Target, a lipocalin-like domain-containing protein from Chryseobacterium: MKKLLFTVFTVLSFIGCSNHDDENTQTTSNPVTTQYFHPPTWIQGKWQKDGTSLYKFTNDDFYTIAGSIETSYKSILQQGASLGATSSVPETISETVYEFTIKSGSTNAEYKFKKINSTKIEWVNYPYASTVGAFYLTKQ

Starting design, an 82-residue minibinder: MFFFFFFFFFFFEFKKKKKKKKKKILEEIKKEIKEEIDELKKFLGSISSGGGGKDSSPELFNFLLKLRRKFHEYLAVKVAIN

Here is the predicted structure of the unmutated complex.
Amino acid sequence: MKKLLFTVFTVLSFIGCSNHDDENTQTTSNPVTTQYFHPPTWIQGKWQKDGTSLYKFTNDDFYTIAGSIETSYKSILQQGASLGATSSVPETISETVYEFTIKSGSTNAEYKFKKINSTKIEWVNYPYASTVGAFYLTKQ
Amino acid sequence: MFFFFFFFFFFFEFKKKKKKKKKKILEEIKKEIKEEIDELKKFLGSISSGGGGKDSSPELFNFLLKLRRKFHEYLAVKVAIN
């Protein structure tokens, strides 16, 4: 079991590590490169719970953090596009709510965050909030 | 003073019950991850026999994207109980 998880982790690293940057892309009628994420200023930064970083937002990207590894969803979705996947990230943005869904094939990964104050947000759709309580994150 | 002992005991029992719920949740997520890994193994087995199954790349990507989210969810829940 643990060896299988290790094997899957290696495969996941391949997707996250491999940067398929085609600098010599032929000129096409494609529009300007679509930006997936538009995080509002209030959510930009690194967010932690009890000393452990979990999420990061920039002006154009969403990251998940596991230990020292920060994984860019912009990069992942760009790599998916080069492999023929069709992905989108519909967003709802306000001064107090940032909600988005990462859509690709049958995957619909919803994330909803709410601003509590300048240094605190809630991960609103944390799956177990009704069972073990609300999930708060503090800005680093 | 006697009020303090009852409050401490009640608070301790509440924390114990909350910790047990979190362990059960973690086991549920582990089971879901195992099921997704089993589905991935079946998918990988099905594409290894086809001569030039190049259409499988987007489906594989979507599998790995889903699995990645579940793994990070597990870490996040684990942080919340530790």

The binder has two helices joined by a loop. Its second helix lies across target strands bearing L54, T64, W123 and F135, and reaches the helix carrying Y73 and I76. Its first helix meets target Y128, T131 and V132, and also L4. Every structure and binding outcome here is computed, with nothing measured. All changes are in the binder, and each variant is compared with the parent sequence, the best design up to that point.

## Variant 1

I25Y with K41A is predicted to diminish binding. In the first helix, Y25 keeps the isoleucine's contacts with target Y128 and T131, adds V132 and hydrogen-bonds to T131. A41 gives up a faint contact with target L4. Meanwhile, binder V77 loses target Y126 and Y128, so the bulky tyrosine may gain its contacts at the second helix's expense.

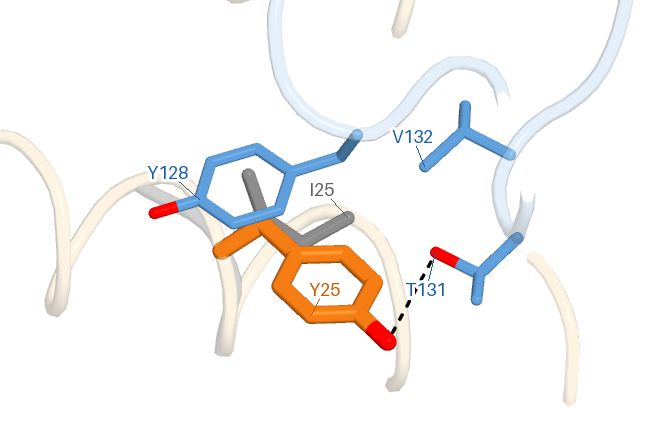
I25Y beside target Y128, T131 and V132, with the old side chain gray, the new one orange and target residues blue. Dashes in these pictures mark polar contacts in a single prediction; the text goes by what most predictions agree on, which may be fewer bonds.

## Variant 2

Together, K22L and I25N are expected to diminish binding. L22 rests against target V132 as the lysine does, but N25 loses T131 and retains only Y128. A small polar amide probably covers this patch less well than isoleucine. Binder A76 also parts from target L54 and F135.

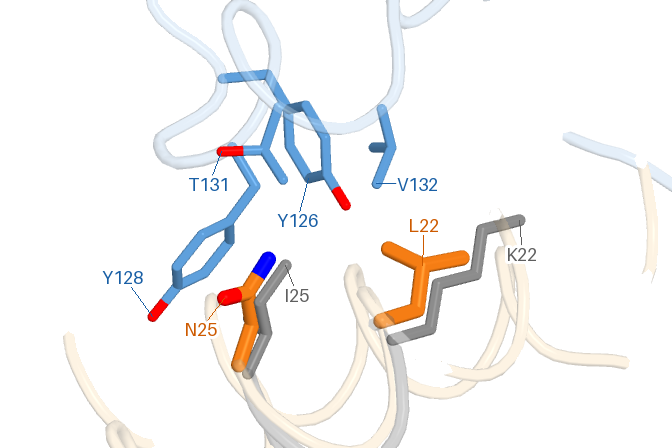
I25N and K22L near target Y126, Y128, T131 and V132.

## Variant 3

The changes I33V, L64H, L67F and A76G are predicted to diminish binding sharply. The binder can no longer be placed reliably, so only the old contacts offer clues. L64 lies against target V11, L12 and I15, a greasy surface that may suit histidine poorly. A76 meets target L54, W123 and F135, and glycine removes its methyl group while tending to loosen helices. I33 and L67 have little or no target contact in the parent sequence.

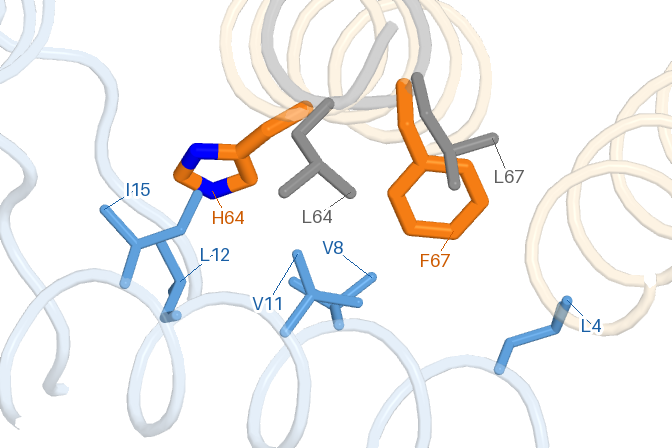
L64H and L67F with target L4, V8, V11, L12 and I15.

## Variant 4

M1L plus V77T is predicted to boost binding, and both changes enter the parent sequence. Position 1 stays clear of the target, making position 77 in the second helix the likelier cause. Valine there touches target Y126 and Y128, whereas the similarly sized threonine offers a hydroxyl that hydrogen-bonds to Y126. Binder E32 gains a hydrogen bond to target Y128, binder R69 reaches target Y111, and binder I81 replaces K22 against target V132.

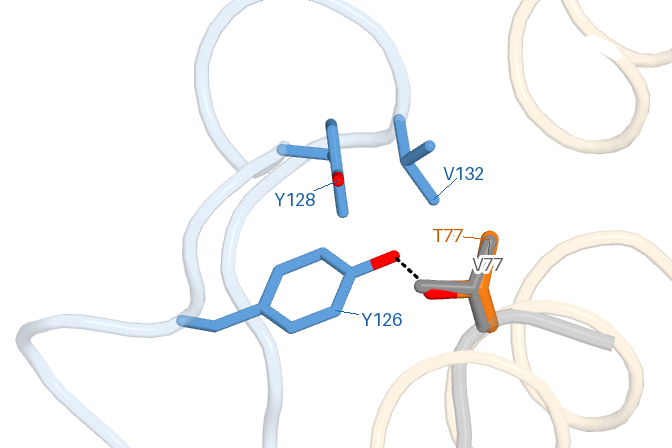
V77T beside target Y126, Y128 and V132.

## Variant 5

Combining I25K, I29F, F61L and L75I is expected to diminish binding. K25 and F29 preserve their positions' contacts, but the second helix loses ground. F61 sits against target I76, L77, G80 and A85, while leucine only grazes that area. I75 loses target A66 and just brushes L54. The binder shifts, and its P58 leaves target G84 and A85, perhaps because leucine cannot fill the space the ring occupied.

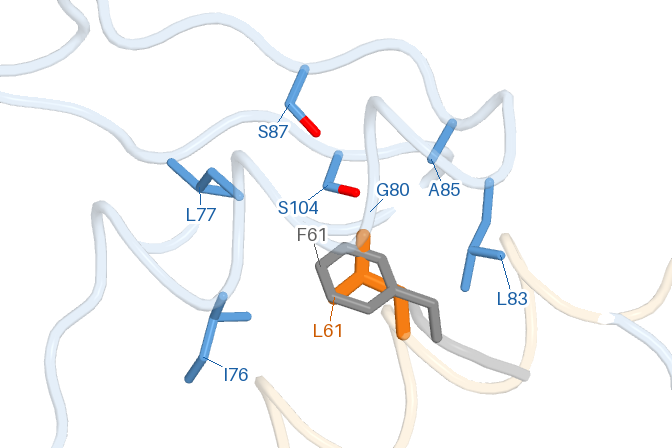
F61L among target I76, L77, G80, L83, A85, S87 and S104.

## Variant 6

With I33A, S57Y, A76L and V79D, predicted binding stays about level, and the parent sequence stands. A33 loses target L5, while Y57 keeps L83. L76 holds target W123 and F135 but not L54, and D79 trades contact with target K49 and T52 for a backbone hydrogen bond to T52. New hydrogen bonds from binder K21 and K66 may offset these losses.

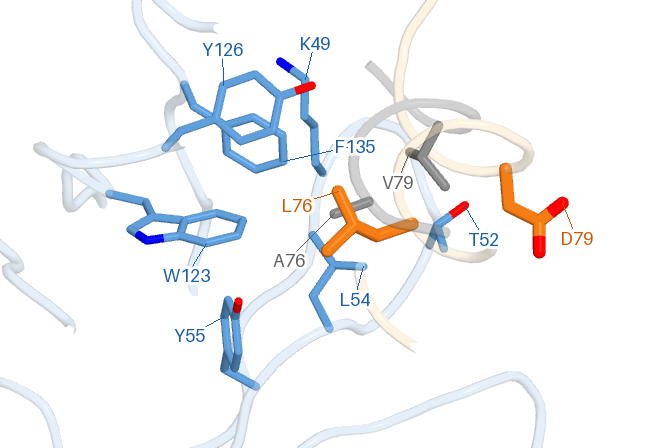
A76L and V79D facing target K49, T52, L54, Y55, W123, Y126 and F135.

## Variant 7

K21Q, N62A, L64M and F71Y leave predicted binding essentially unchanged and are not kept. Q21 only skims target T131, and A62 loses hydrogen bonds to target S104 and T107, though it still touches T107. M64 leaves target V11 and L12, and Y71 leaves L5, F9 and L12. Small gains elsewhere may compensate, but the contacts do not clearly explain this tolerance.

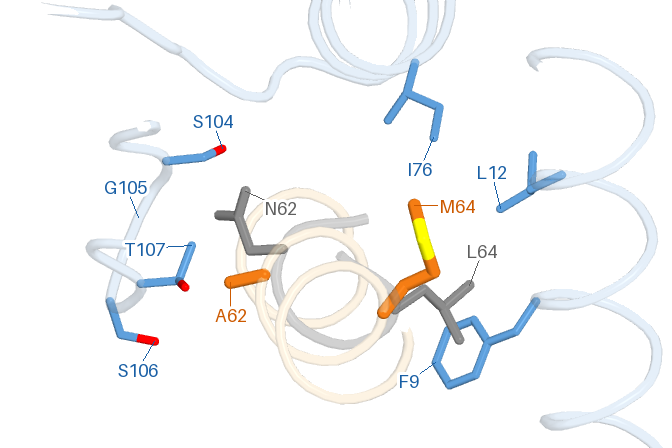
N62A and L64M with target F9, L12, I76 and S104 through T107.

## Variant 8

The set I29V, K41F, L64I and I81Y is predicted to diminish binding by a wide margin. V29 keeps target Y128, F41 finds no lasting partner, and I64 retains target V11 but loses L12. Near the binder's end, Y81 adds target Y126 and a hydrogen bond to the G133 backbone. However, binder S57, L65 and R69 lose target L83, Y73 and Y111, respectively. The second helix may sit less well, though the contacts hardly account for so large a drop.

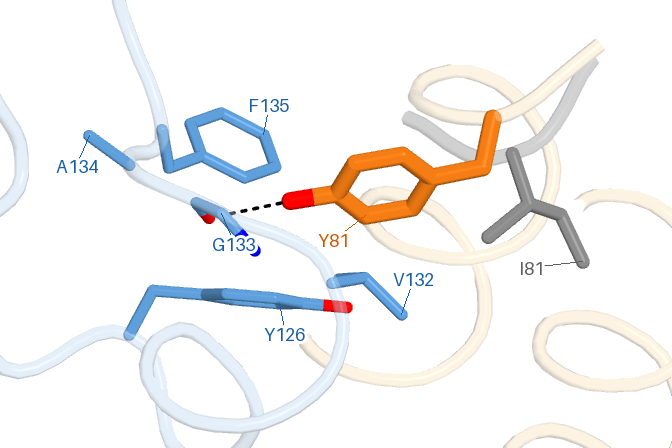
I81Y beside target Y126, V132, G133, A134 and F135.

## Variant 9

Predicted binding holds steady with I25V, I29L, F61Y and L65E, so none is carried forward. V25 and L29 maintain the first helix's contacts with target Y128 and T131. Y61 still presents a ring to target I76, hydrogen-bonds to its backbone, and exchanges L77, G80 and A85 for Q79 and L83. E65 adds a hydrogen bond to target Y73. These gains may balance losses at binder E32, S57 and P58.

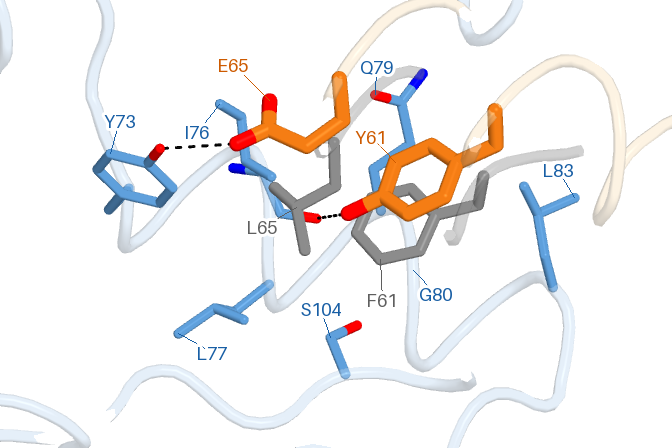
F61Y and L65E with target Y73, I76, L77, Q79, G80, L83 and S104.

## Variant 10

Pairing I29F with L75N is expected to diminish binding. F29 still meets target Y128, but N75 makes only glancing contact where leucine covers target L54 and A66. Binder H72 loses its hydrogen bonds to the backbones of target L54 and I65, gaining one to Y55. Leucine may help seat this stretch of helix, although I29F, also present in variant 5, could share the blame.

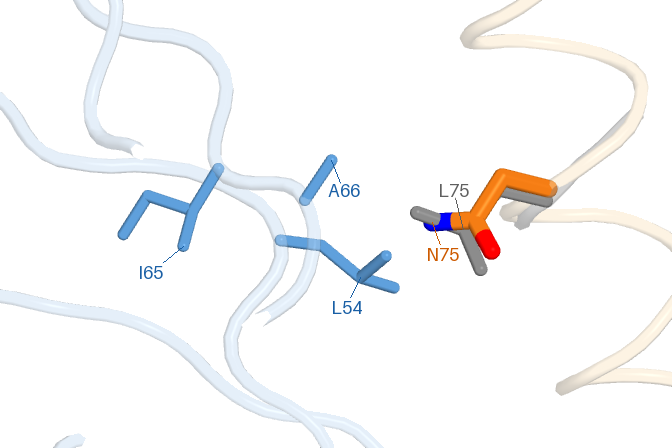
L75N against target L54, I65 and A66.

## Variant 11

F2L and F3N make no appreciable difference to predicted binding and are set aside. Both positions lie at the start of the first helix, without stable target contact before or after. Binder R69 loses target Y111, at no evident cost.

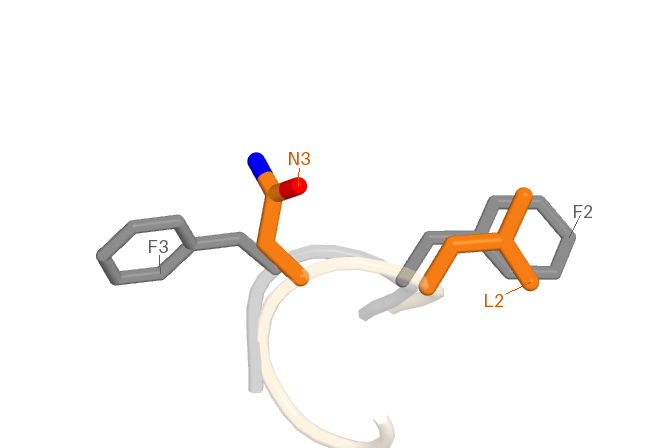
F2L and F3N, with no target residue near enough to draw.

## Variant 12

G52P with S57Q is predicted to be neutral for binding, leaving the parent sequence in place. Position 52, in the connecting loop, stays off the target even as rigid proline replaces flexible glycine. Q57 touches target L83 as serine and tyrosine do, suggesting an undemanding position.

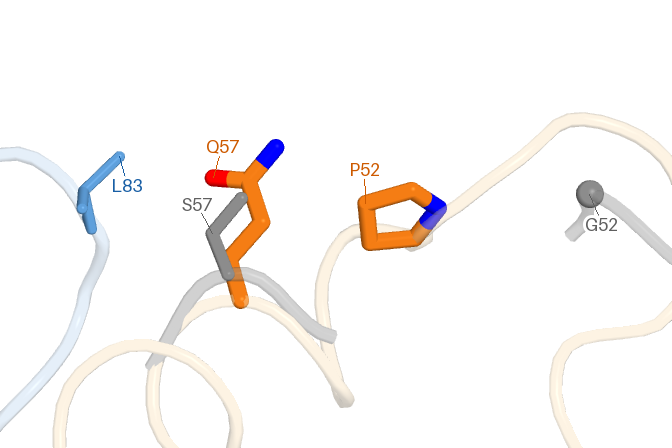
S57Q and G52P, with target L83.

## Variant 13

F61R, L64F, F71A and T77V are jointly predicted to diminish binding. R61 hydrogen-bonds to target S104 and the I76 backbone, but gives up L77 and A85, so polar bonds may be a poor substitute for the ring. F64 adds target I15, while A71 keeps F9 and loses L5 and L12. Returning to V77 restores contact with target Y128 but removes the hydrogen bond to Y126.

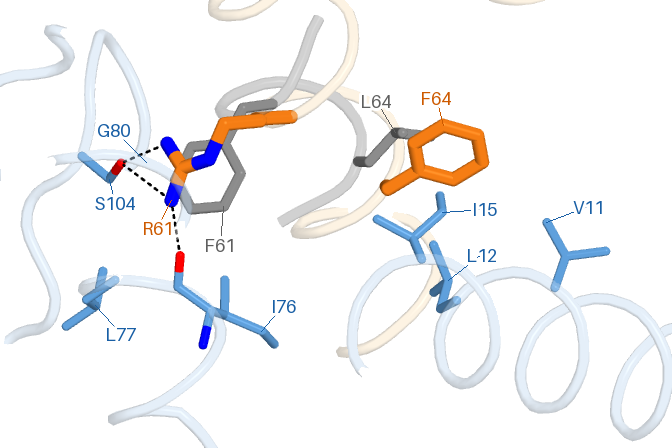
F61R and L64F with target V11, L12, I15, I76, L77, G80 and S104.

## Variant 14

The combination of F2L, S57Q, N62R and R69F is predicted to boost binding and becomes the parent sequence. L2 remains off the target and Q57 keeps target L83. Both appeared in neutral variants, which points to the other two changes without separating them.

Compared with asparagine, R62 gives up a bond to target T107 but extends along A85, S104 and G105, hydrogen-bonding to both the side chain and backbone of S104. F69 loses arginine's hydrogen bond to the target E110 backbone, keeps A109 and Y111, and adds Y73 and I102. This largely aromatic and nonpolar patch plausibly suits a ring better than a charge.

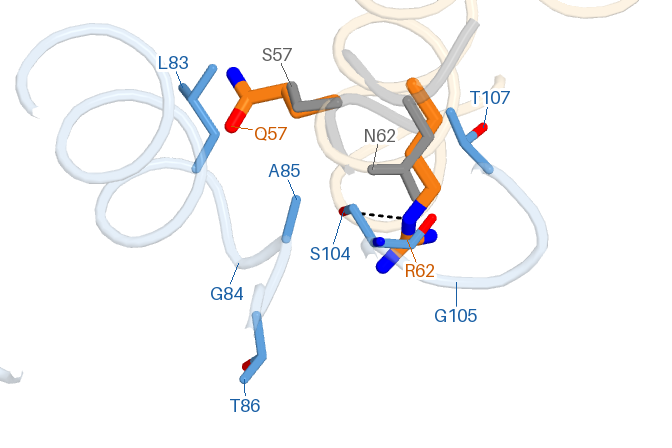
N62R and S57Q with target L83 through T86, S104, G105 and T107.

## Variant 15

Introducing F61K, R62K, E73L and A80I is expected to diminish binding. K61 abandons the ring's four target partners for L83. K62 merely brushes target G105 and loses the S104 bonds, so positive charge alone seems insufficient there. L73 and I80 both broaden their contacts, each reaching target Y126, but apparently cannot compensate. Binder P58 also loses target G84 and A85.

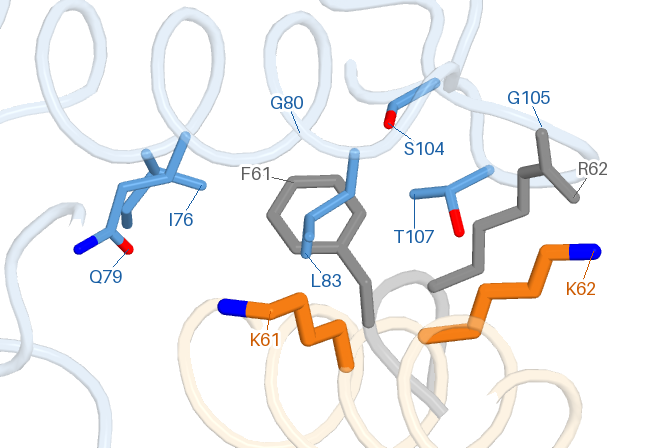
F61K and R62K with target I76, Q79, G80, L83, S104, G105 and T107.

## Variant 16

For I25V, F61L, H72M and I81V, the prediction is diminished binding. Both valines keep their positions' contacts. L61 retains only target G80, and binder P58 again leaves target G84 and A85. M72 still touches target L54 and T64 but loses Y55 and histidine's hydrogen bonds to the L54 and I65 backbones, which methionine cannot replace. Either of these two changes could explain the decline.

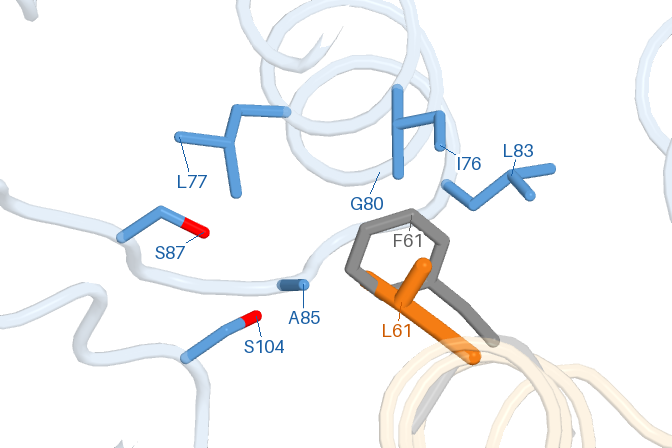
F61L near target I76, L77, G80, L83, A85, S87 and S104.

## The final design

The best design is variant 14, carrying M1L, F2L, S57Q, N62R, R69F and V77T. It has a confidently modelled interface and is predicted to bind far better than the starting design.

Final sequence: LLFFFFFFFFFFEFKKKKKKKKKKILEEIKKEIKEEIDELKKFLGSISSGGGGKDSQPELFRFLLKLRFKFHEYLATKVAIN

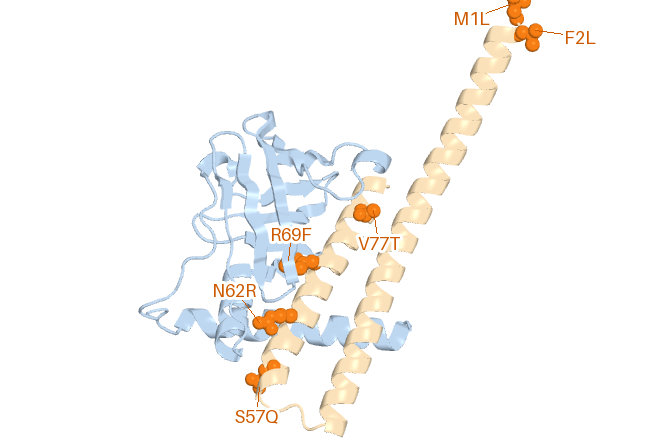
The whole final complex, with the target pale blue, the binder pale orange and side chains that differ from the start as orange spheres.

## What this target wants

The predictions favor an interface carried by the second helix, though changes always came in groups and individual roles are inferred. Binder position 61 suits an aromatic ring against target I76 and G80: tyrosine is tolerated, while every variant with leucine, arginine or lysine fares worse. R62 supplies reach and hydrogen bonds at target S104, and F69 supplies a ring among target Y73, I102 and Y111.

Farther along the binder, the models favor H72 bonding to the target's strand backbone, L75 covering target L54 and A66, and a small hydroxyl-bearing residue at 77 for target Y126. Position 76 accepts alanine or leucine against target W123 and F135. In the first helix, moderate aliphatic side chains at 25 and 29 suit target Y128, while binder positions 2, 3, 52 and 57 appear permissive.

The predictions argue against losing the ring at 61, placing asparagine at 25 or 75, and disrupting the hydrogen bonds at 72 or 77. Larger side chains also warrant caution, since their added contacts can coincide with losses elsewhere along the helix.